# Shaping a minibinder against a GNAT family acetyltransferase

The target, a GNAT family acetyltransferase from Bacillota, or possibly one domain of it: MKTIRVKEEWQRAGVYYVRTQAMVLGFDLSLEGEFADDTPDGKYILVTDDHGKPLSTNRIHLLPERNLAKIERVATISTARGLGAGAAGILAAEDWIRELGYSHIVITSRKEAEGFYHKLGYITREDMNPDTLELKKPSDPVREVRDPRFVCVYMEKQL

The starting binder, 64 residues long: MKFSPYELVQFIRESETANLKELYSNLDFLQKEKKNAKGELEYKFYEKMVKLMKKIIEKREAES

A model of the two together, with the target as the first chain:
């Protein structure tokens, strides 16, 4: 497997491929949501096989005001799950985050993926709001997520 | 889709080294496939491929 810091247009096409295959088709997610926040300077990791077939992707979002980096939009094609493609992508994102001068990483994970991130050294903070990335407050809006598969948890790692 | 999604990734990759005449032909192909898309997913995917092809053309024109 190969990890790529996306900079060429074909690599960005690979990101769209993985997201379409894994997120939209596999989880019945909105197409508008998956393609809505395309930014020209987005920092993407693409994991490929040795022939360049896209397997997994994630995005790094820097929050300098909070001195943290967020890894988001993690997706792996179903035929590549269990091959370590997702883990390779997270490790590559962590290396890049360290190079960018950050050491505090946050992931807002779906509950069913929590175990995957635990194995990579992330810890769950039940006292944190996954939407605001701040401590939970009594005044926080009640989330209307009814399906346990879409419940998100705040997870973090200090490099 | 007429092409597999992976074949479209390779199509974009090959365009990175194509000449301008080929790039304009590739863009026309993608726009026709977008227009003829058979659902929202296929339409949105081709819409992104069109944007990527336009960026390749823009970079190539800036080099001339």
């Amino acid at each position: 497997m190969k990890t790529i810091r996306v900079k060429e247009e074909w690599q960005r096409a690979g990101v769209y491929y993985v997201r379409t295959q894994a997120m939209v088709l596999g989880f019945d997610l909105s197409l508008e949501g998956e393609f809505a926040d395309d930014t020209p300077d987005g920092k993407y990791i693409l994991v490929t096989d040795d022939h360049g077939k896209p397997l997994s992707t994630n995005r790094i979002h820097l929050l300098p005001e909070r001195n943290l980096a967020k890894i988001e939009r993690v997706a792996t094609i179903s035929t590549a799950r269990g091959l370590g493609a997702g883990a390779a992508g997270i490790l590559a994102a962590e290396d890049w985050i360290r190079e960018l001068g950050y050491s505090h990483i946050v992931i807002t994970s779906r509950k069913e993926a929590e175990g995957f991130y635990h194995k990579l050294g992330y810890i769950t903070r039940e006292d944190m709001n996954p939407d605001t990335l701040e401590l939970k407050k009594p005044s926080d809006p009640v989330r209307e997520v009814r399906d346990p598969r879409f419940v998100c948890v705040y997870m973090e790692k200090q490099l | 889709m007429k092409f597999s999604p992976y074949e479209l990734v390779q199509f974009i990759r090959e365009s990175e080294t194509a000449n301008l005449k080929e790039l304009y032909s590739n863009l026309d192909f993608l726009q026709k496939e977008k227009k003829n898309a058979k659902g929202e997913l296929e339409y949105k995917f081709y819409e992104k491929m069109v944007k990527l092809m336009k960026k390749i053309i823009e970079k190539r024109e800036a080099e001339s």

The site centres on a helical stretch of the target that includes Glu9, Trp10, Ala13, Tyr16, Tyr17 and Thr20. It is flanked by the target's Leu25, Leu31 and Phe35 and by its loop from His51 to Pro54. The binder meets this surface with helices 1 and 3.

Every structure and outcome here is a computed prediction, and none has been measured in an experiment. Each mutant is made from the best design so far, called the parent, and compared with it.

## Helix 1 and the ends of helix 3

The binder's Arg13 lies against target Trp10, while its Glu16 hydrogen-bonds to the backbone of target Glu9 and Trp10. What happens with leucine in place of Arg13 and aspartate in place of Glu16? The modelled interface deteriorates sharply, and the binder can no longer be placed reliably. Aspartate may be too short to reach that backbone, though either substitution could be responsible.

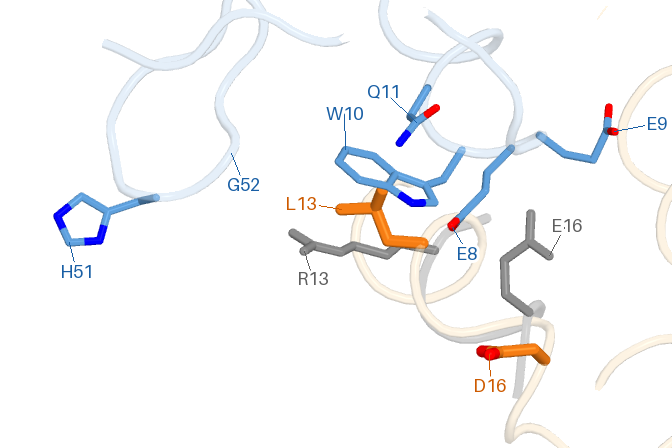
Leucine in place of Arg13 and aspartate in place of Glu16, overlaid on the parent's pose, with old side chains gray, new ones orange and target residues, including Glu9 and Trp10, blue. The close-ups each come from a single predicted structure, whose polar contacts are dashed; only those that persist from model to model count as bonds in the text.

What about threonine in place of Tyr6, a binder ring that rests on target Lys53 and Pro54? The modelled interface deteriorates greatly. Threonine only grazes Lys53, and the distant salt bridge from binder Lys59 to target Glu9 disappears. Losing the ring may change how this parent sits.

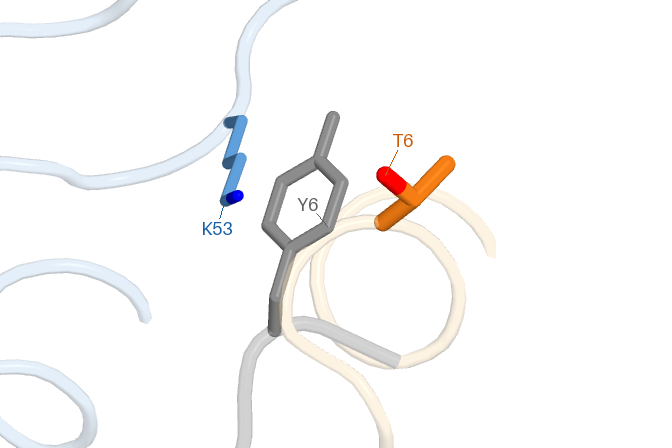
Threonine in place of Tyr6 near target Lys53, with the parent overlaid on the mutant's pose.

Binder Glu40 touches target Leu31 and sits near the like charge of target Glu32. How does neutral glutamine in place of Glu40 fare? The modelled interface is essentially unchanged, so the parent stays. Glutamine finds no consistent partner, suggesting that neither the contact nor the repulsion matters much, or that they cancel.

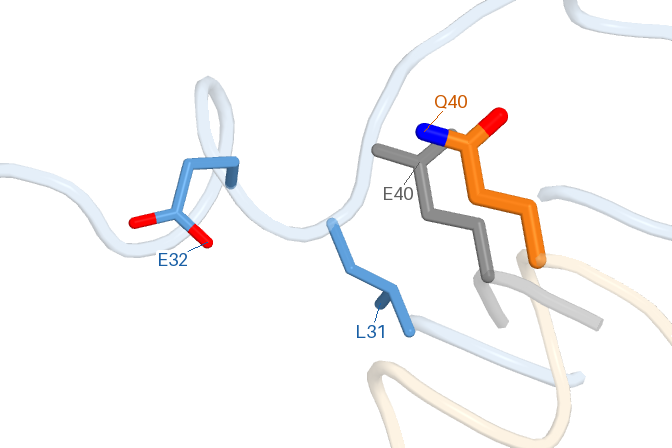
Glutamine in place of Glu40, with target Leu31 and Glu32.

Binder Tyr6 meets the target loop, and binder Lys55 leans on target Glu9. What follows from phenylalanine in place of Tyr6 and tyrosine in place of Lys55? The modelled interface deteriorates severely. Phenylalanine keeps the loop contacts and adds target Gly52, but the new tyrosine meets target Pro40 instead of Glu9, which binder Leu52 also leaves. Uncovering Glu9 may be the cost.

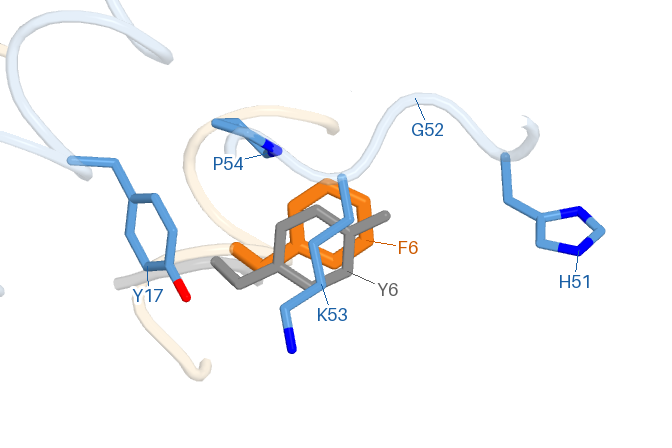
Phenylalanine in place of Tyr6, with target Tyr17 and the loop from His51 to Pro54.

Binder Leu52 nestles among target Glu9, Arg12, Ala13 and Tyr16. How does methionine in place of Leu52 combine with aspartate in place of Glu16, the backbone's hydrogen-bond partner? The modelled interface deteriorates markedly, leaving no trustworthy placement. The shortened acid is again a suspect, but methionine's share cannot be separated.

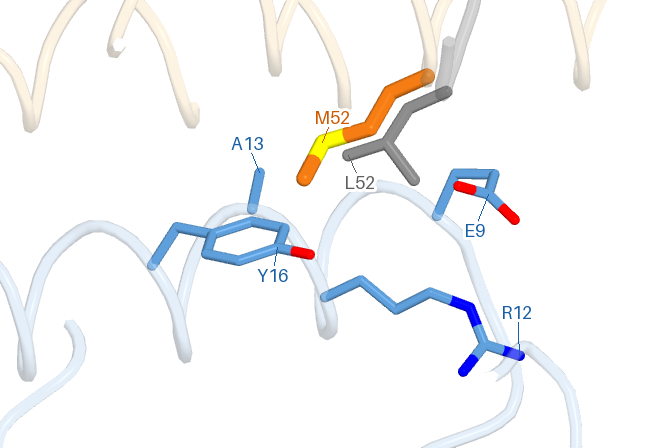
Methionine in place of Leu52, with target Glu9, Arg12, Ala13 and Tyr16.

Binder Ile12 fits against target Glu9, Trp10 and Ala13. What comes of tryptophan in place of Ile12, with glutamine in place of Tyr6 at the loop? The modelled interface deteriorates by a wide margin. Tryptophan keeps Trp10 and Ala13, glutamine merely brushes target Lys53, and binder Glu16 loses its backbone hydrogen bonds. The bulky indole may prop the helix away.

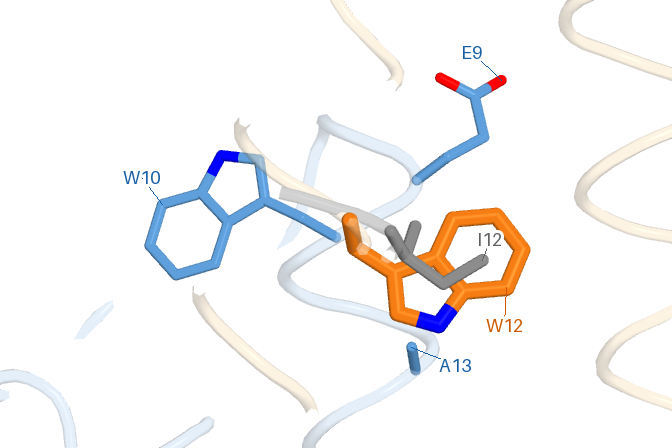
Tryptophan in place of Ile12, with target Glu9, Trp10 and Ala13.

Binder Glu16 makes its hydrogen bonds close to the like charge of target Glu8, while binder Lys59 pairs with target Glu9. What do glutamine in place of Glu16 and tyrosine in place of Lys59 do? The modelled interface deteriorates steeply, and the binder's position becomes uncertain. Giving up a charged acceptor and a salt bridge probably outweighs any relief from repulsion.

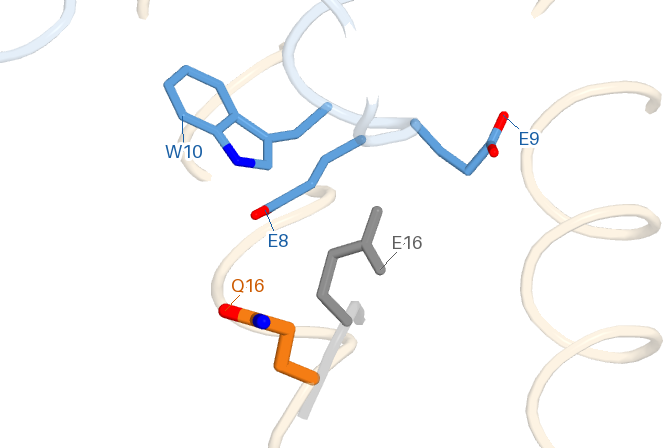
Glutamine in place of Glu16, overlaid on the parent's pose beside target Glu8, Glu9 and Trp10.

## Helix 3 along the hydrophobic patch, and position 13

Binder Leu41 contacts target Thr20, Val24, Leu25 and Leu31. What should we expect from tyrosine in place of Leu41? The modelled interface improves, and this mutant becomes the parent. Tyrosine's only clear partner here is Leu31, so the contacts do not explain the gain.

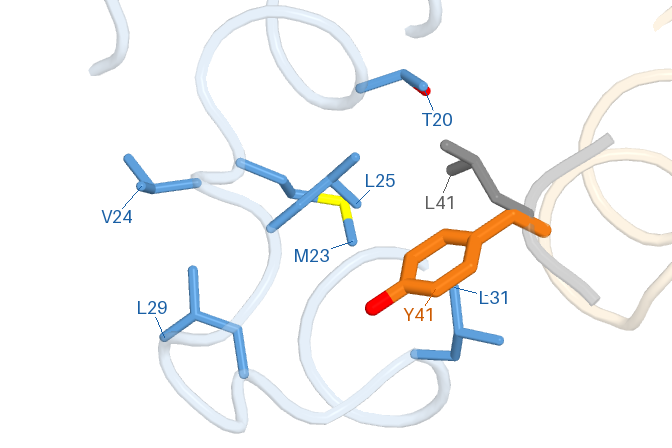
Tyrosine in place of Leu41, with target Thr20, Val24, Leu25 and Leu31.

Binder Lys44 lies along target Phe35, and binder Leu52 covers target Ala13 and its neighbours. What happens with aspartate in place of both Lys44 and Leu52? The modelled interface deteriorates drastically, with no dependable pose. Short acids probably suit these nonpolar contacts poorly, especially with target Glu9 and Glu32 nearby.

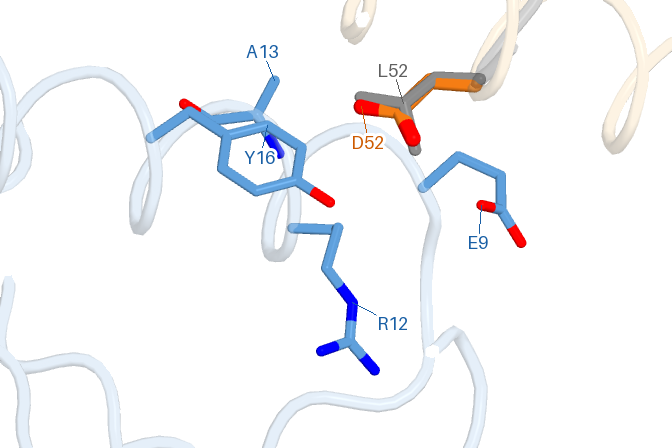
Aspartate in place of Leu52, overlaid on the parent's pose among target Glu9, Arg12, Ala13 and Tyr16.

And what about tryptophan in place of Lys44, beside target Phe35, together with lysine in place of Arg13, against target Trp10? The modelled interface improves greatly, and both substitutions pass into the new parent. Lysine keeps the Trp10 contact, while tryptophan spans target Tyr16, Thr20, Leu31 and Phe35. Binder Tyr41 gains target Leu25, and binder Lys48 gives up Phe35. The broad indole plausibly fills a hydrophobic hollow, although this pair alone cannot assign the credit.

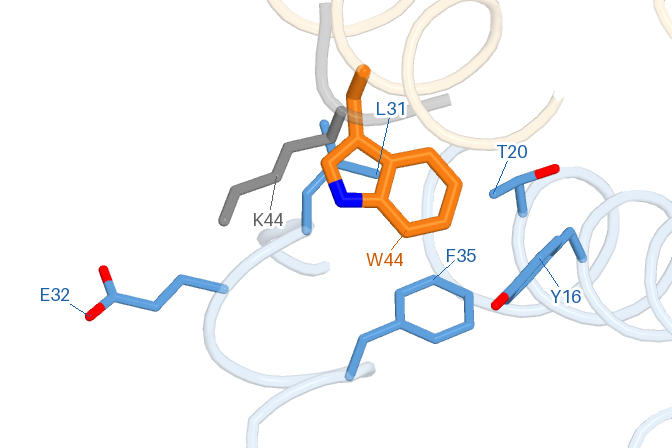
Tryptophan in place of Lys44, with target Tyr16, Thr20, Leu31, Glu32 and Phe35.

Binder Lys13 now rests on target Trp10. What does a return to arginine in place of Lys13 do? The modelled interface holds steady, and the parent keeps lysine. Arginine touches Trp10 and adds a hydrogen bond to the backbone of target His51, without evident benefit. Since either residue serves, the preceding gain can be traced to binder Trp44.

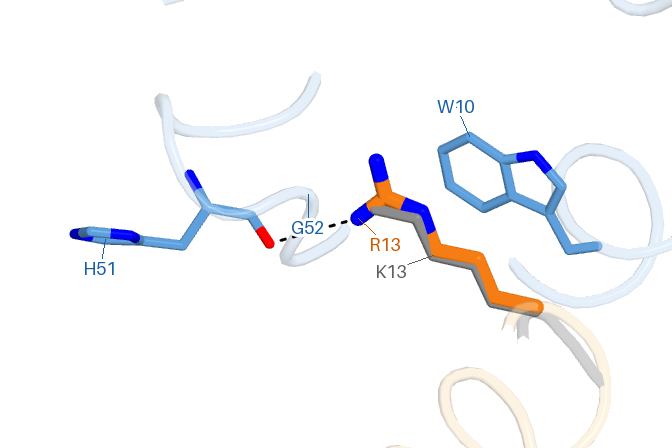
Arginine in place of Lys13, with target Trp10, His51 and Gly52.

Binder Phe45 sits against target Tyr16 and Tyr17. What difference does a hydroxyl make, with tyrosine in place of Phe45? The modelled interface stays about level, and the parent is retained. The tyrosine hydrogen-bonds to Tyr17's backbone and touches target Thr20, but binder Tyr41 loses the hydrogen bond it makes to Thr20 in this parent. One interaction seems to be traded for another.

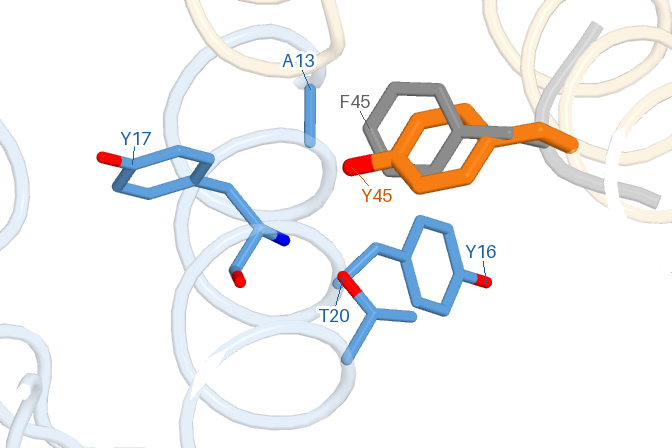
Tyrosine in place of Phe45, with target Ala13, Tyr16, Tyr17 and Thr20.

## Position 6 and the target loop

In the current parent, binder Tyr6 touches target Tyr17, Lys53 and Pro54. How does valine in place of Tyr6 fare? The modelled interface hardly changes, and tyrosine stays. Valine keeps only Tyr17, while binder Val9 picks up Pro54. Similarly sized threonine is costly in the starting design, so either valine's nonpolar surface helps or the remodelled helix 3 makes the loop less important.

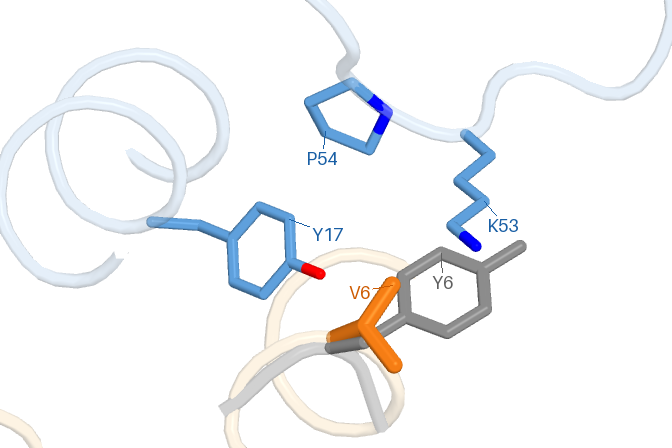
Valine in place of Tyr6, with target Tyr17, Lys53 and Pro54.

Among those same neighbours, what does phenylalanine in place of Tyr6 do on its own? The modelled interface is much the same, and the parent stands. All the ring's partners remain, so the hydroxyl looks dispensable. This casts suspicion on tyrosine at binder position 55 in the earlier pair, although the parent differs.

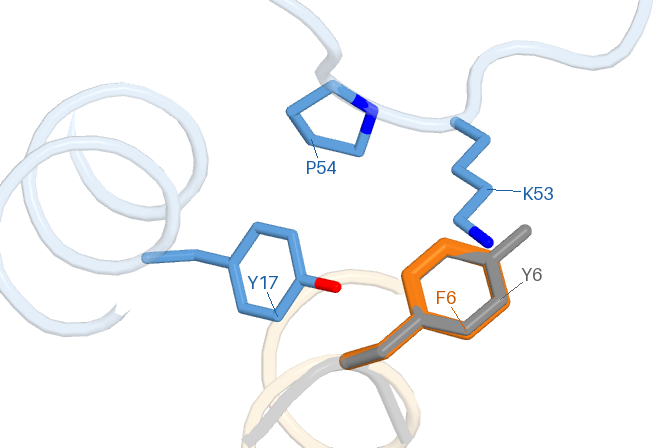
Phenylalanine in place of Tyr6, with target Tyr17, Lys53 and Pro54.

Binder Met49 reaches target Ala13. What results from valine in place of Met49, along with serine in place of Tyr6 at the loop? The modelled interface deteriorates heavily. Serine retains only target Tyr17, and the new valine has no lasting contact. Binder Ile12 also leaves Ala13, and binder Val9 exchanges Tyr17 for target Pro54. Two smaller side chains together probably leave the centre underpacked.

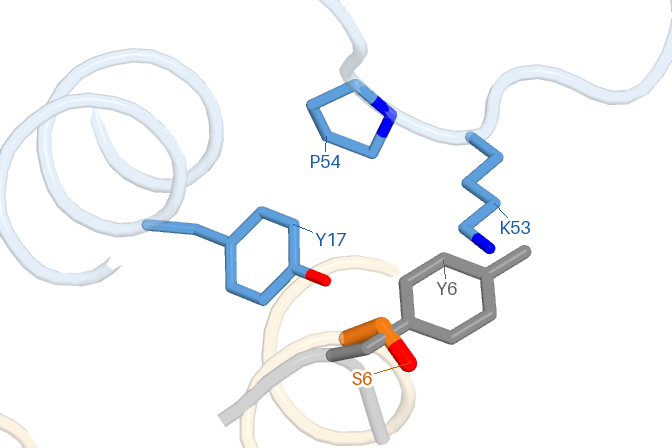
Serine in place of Tyr6, with target Tyr17, Lys53 and Pro54.

## Around target Leu31 and Trp10

Binder Glu40 touches target Leu31, and binder Tyr41 lies against target Thr20, Leu25 and Leu31, hydrogen-bonding to Thr20. What about serine in place of Glu40 and lysine in place of Tyr41? The modelled interface deteriorates substantially. Serine scarcely reaches Leu31. Lysine keeps Leu31 and bonds to Thr20's backbone but loses Leu25, and its charge may be a poor exchange for a ring on this oily patch.

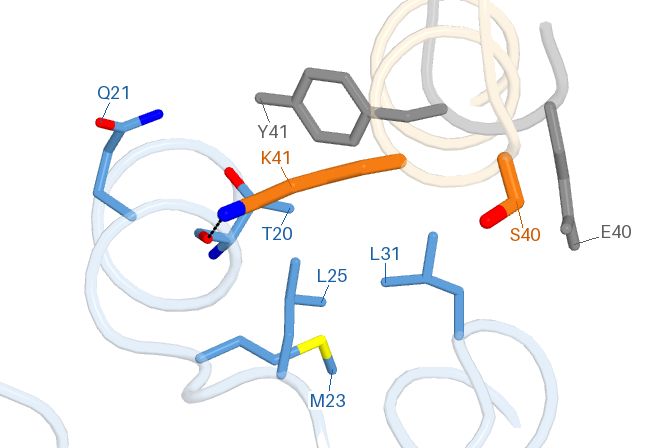
Lysine in place of Tyr41 and serine in place of Glu40, with target Thr20, Leu25 and Leu31.

Binder Lys13 lies against the indole of target Trp10. How does another aromatic ring, phenylalanine in place of Lys13, behave there? The modelled interface deteriorates sharply, and no reliable arrangement emerges. The position seems to prefer a long, flexible chain with a positive tip, which lysine and arginine have and phenylalanine and leucine lack.

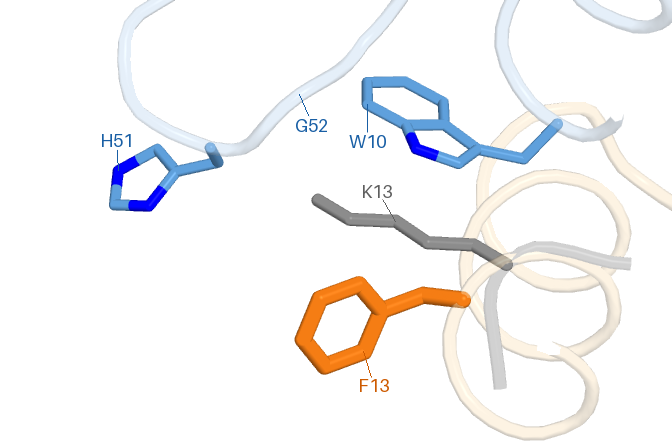
Phenylalanine in place of Lys13, overlaid on the parent's pose near target Trp10, His51 and Gly52.

Binder Ile12 still meets target Glu9, Trp10 and Ala13, and binder Glu40 meets target Leu31. What follows from phenylalanine in place of Ile12 with glutamine in place of Glu40? The modelled interface deteriorates greatly, and the binder shifts. Glutamine keeps Leu31, but phenylalanine loses Glu9, and binder Tyr6 slips off target Tyr17 and Pro54. Glutamine alone is neutral in the starting design, so bulk at position 12 is the likelier cause.

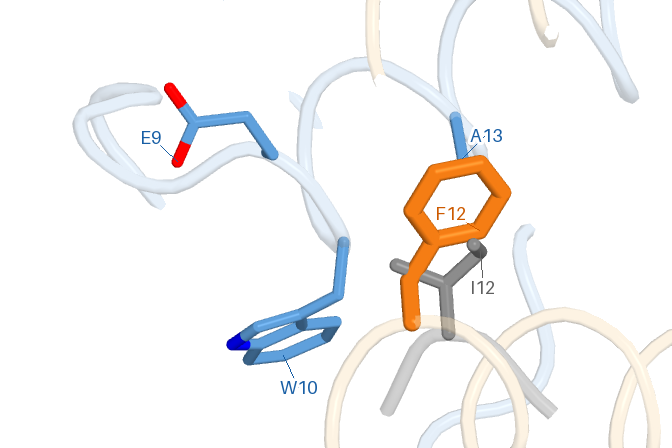
Phenylalanine in place of Ile12, with target Glu9, Trp10 and Ala13.

Binder Glu16, near target Glu8, touches target Trp10 and bonds to the backbone of target Glu9 and Trp10. What does leucine in place of Glu16 do? The modelled interface deteriorates severely, and the binder has no convincing placement. Leucine's side chain cannot accept hydrogen bonds. Together with the mutants carrying aspartate and glutamine, this suggests that both glutamate's reach and its charge matter.

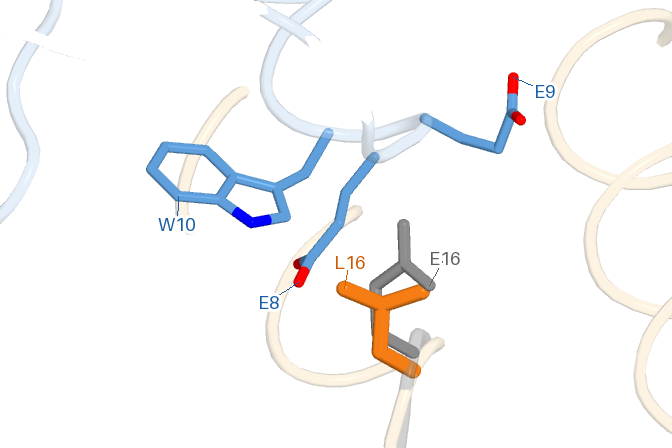
Leucine in place of Glu16, overlaid on the parent's pose beside target Glu8, Glu9 and Trp10.

## The whole interface

The best design has lysine in place of Arg13, tyrosine in place of Leu41 and tryptophan in place of Lys44. Its modelled interface improves greatly on the starting one and is predicted with confidence.

Its sequence: MKFSPYELVQFIKESETANLKELYSNLDFLQKEKKNAKGEYEYWFYEKMVKLMKKIIEKREAES

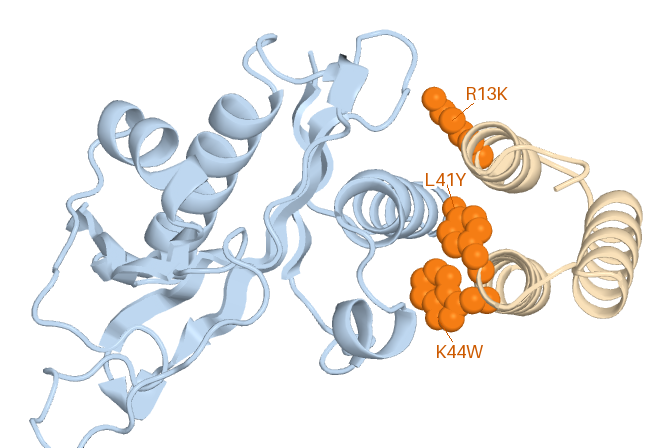
The whole final complex, with the target pale blue, the binder pale orange and the binder's substituted Lys13, Tyr41 and Trp44 as orange spheres.

What, then, does this target want? On binder helix 3, the predictions favor large aromatics: tryptophan at 44 to span target Tyr16, Thr20, Leu31 and Phe35, and tyrosine at 41 beside it. Position 45 accepts phenylalanine or tyrosine. Binder Met49, Leu52, Lys55 and Lys59 seem worth keeping, though each is changed only alongside another substitution.

On binder helix 1, the predictions favor glutamate at 16 to hold the target backbone, lysine or arginine at 13 against target Trp10, and compact isoleucine at 12. With the helix 3 aromatics present, position 6 tolerates tyrosine, phenylalanine or valine.

The predictions argue directly against leucine at 16, phenylalanine at 13 and, at least in the starting design, threonine at 6. Less certainly, paired substitutions warn against rings at 12 or 55, acids at 44 and 52, lysine at 41, and shrinking 6 and 49 together.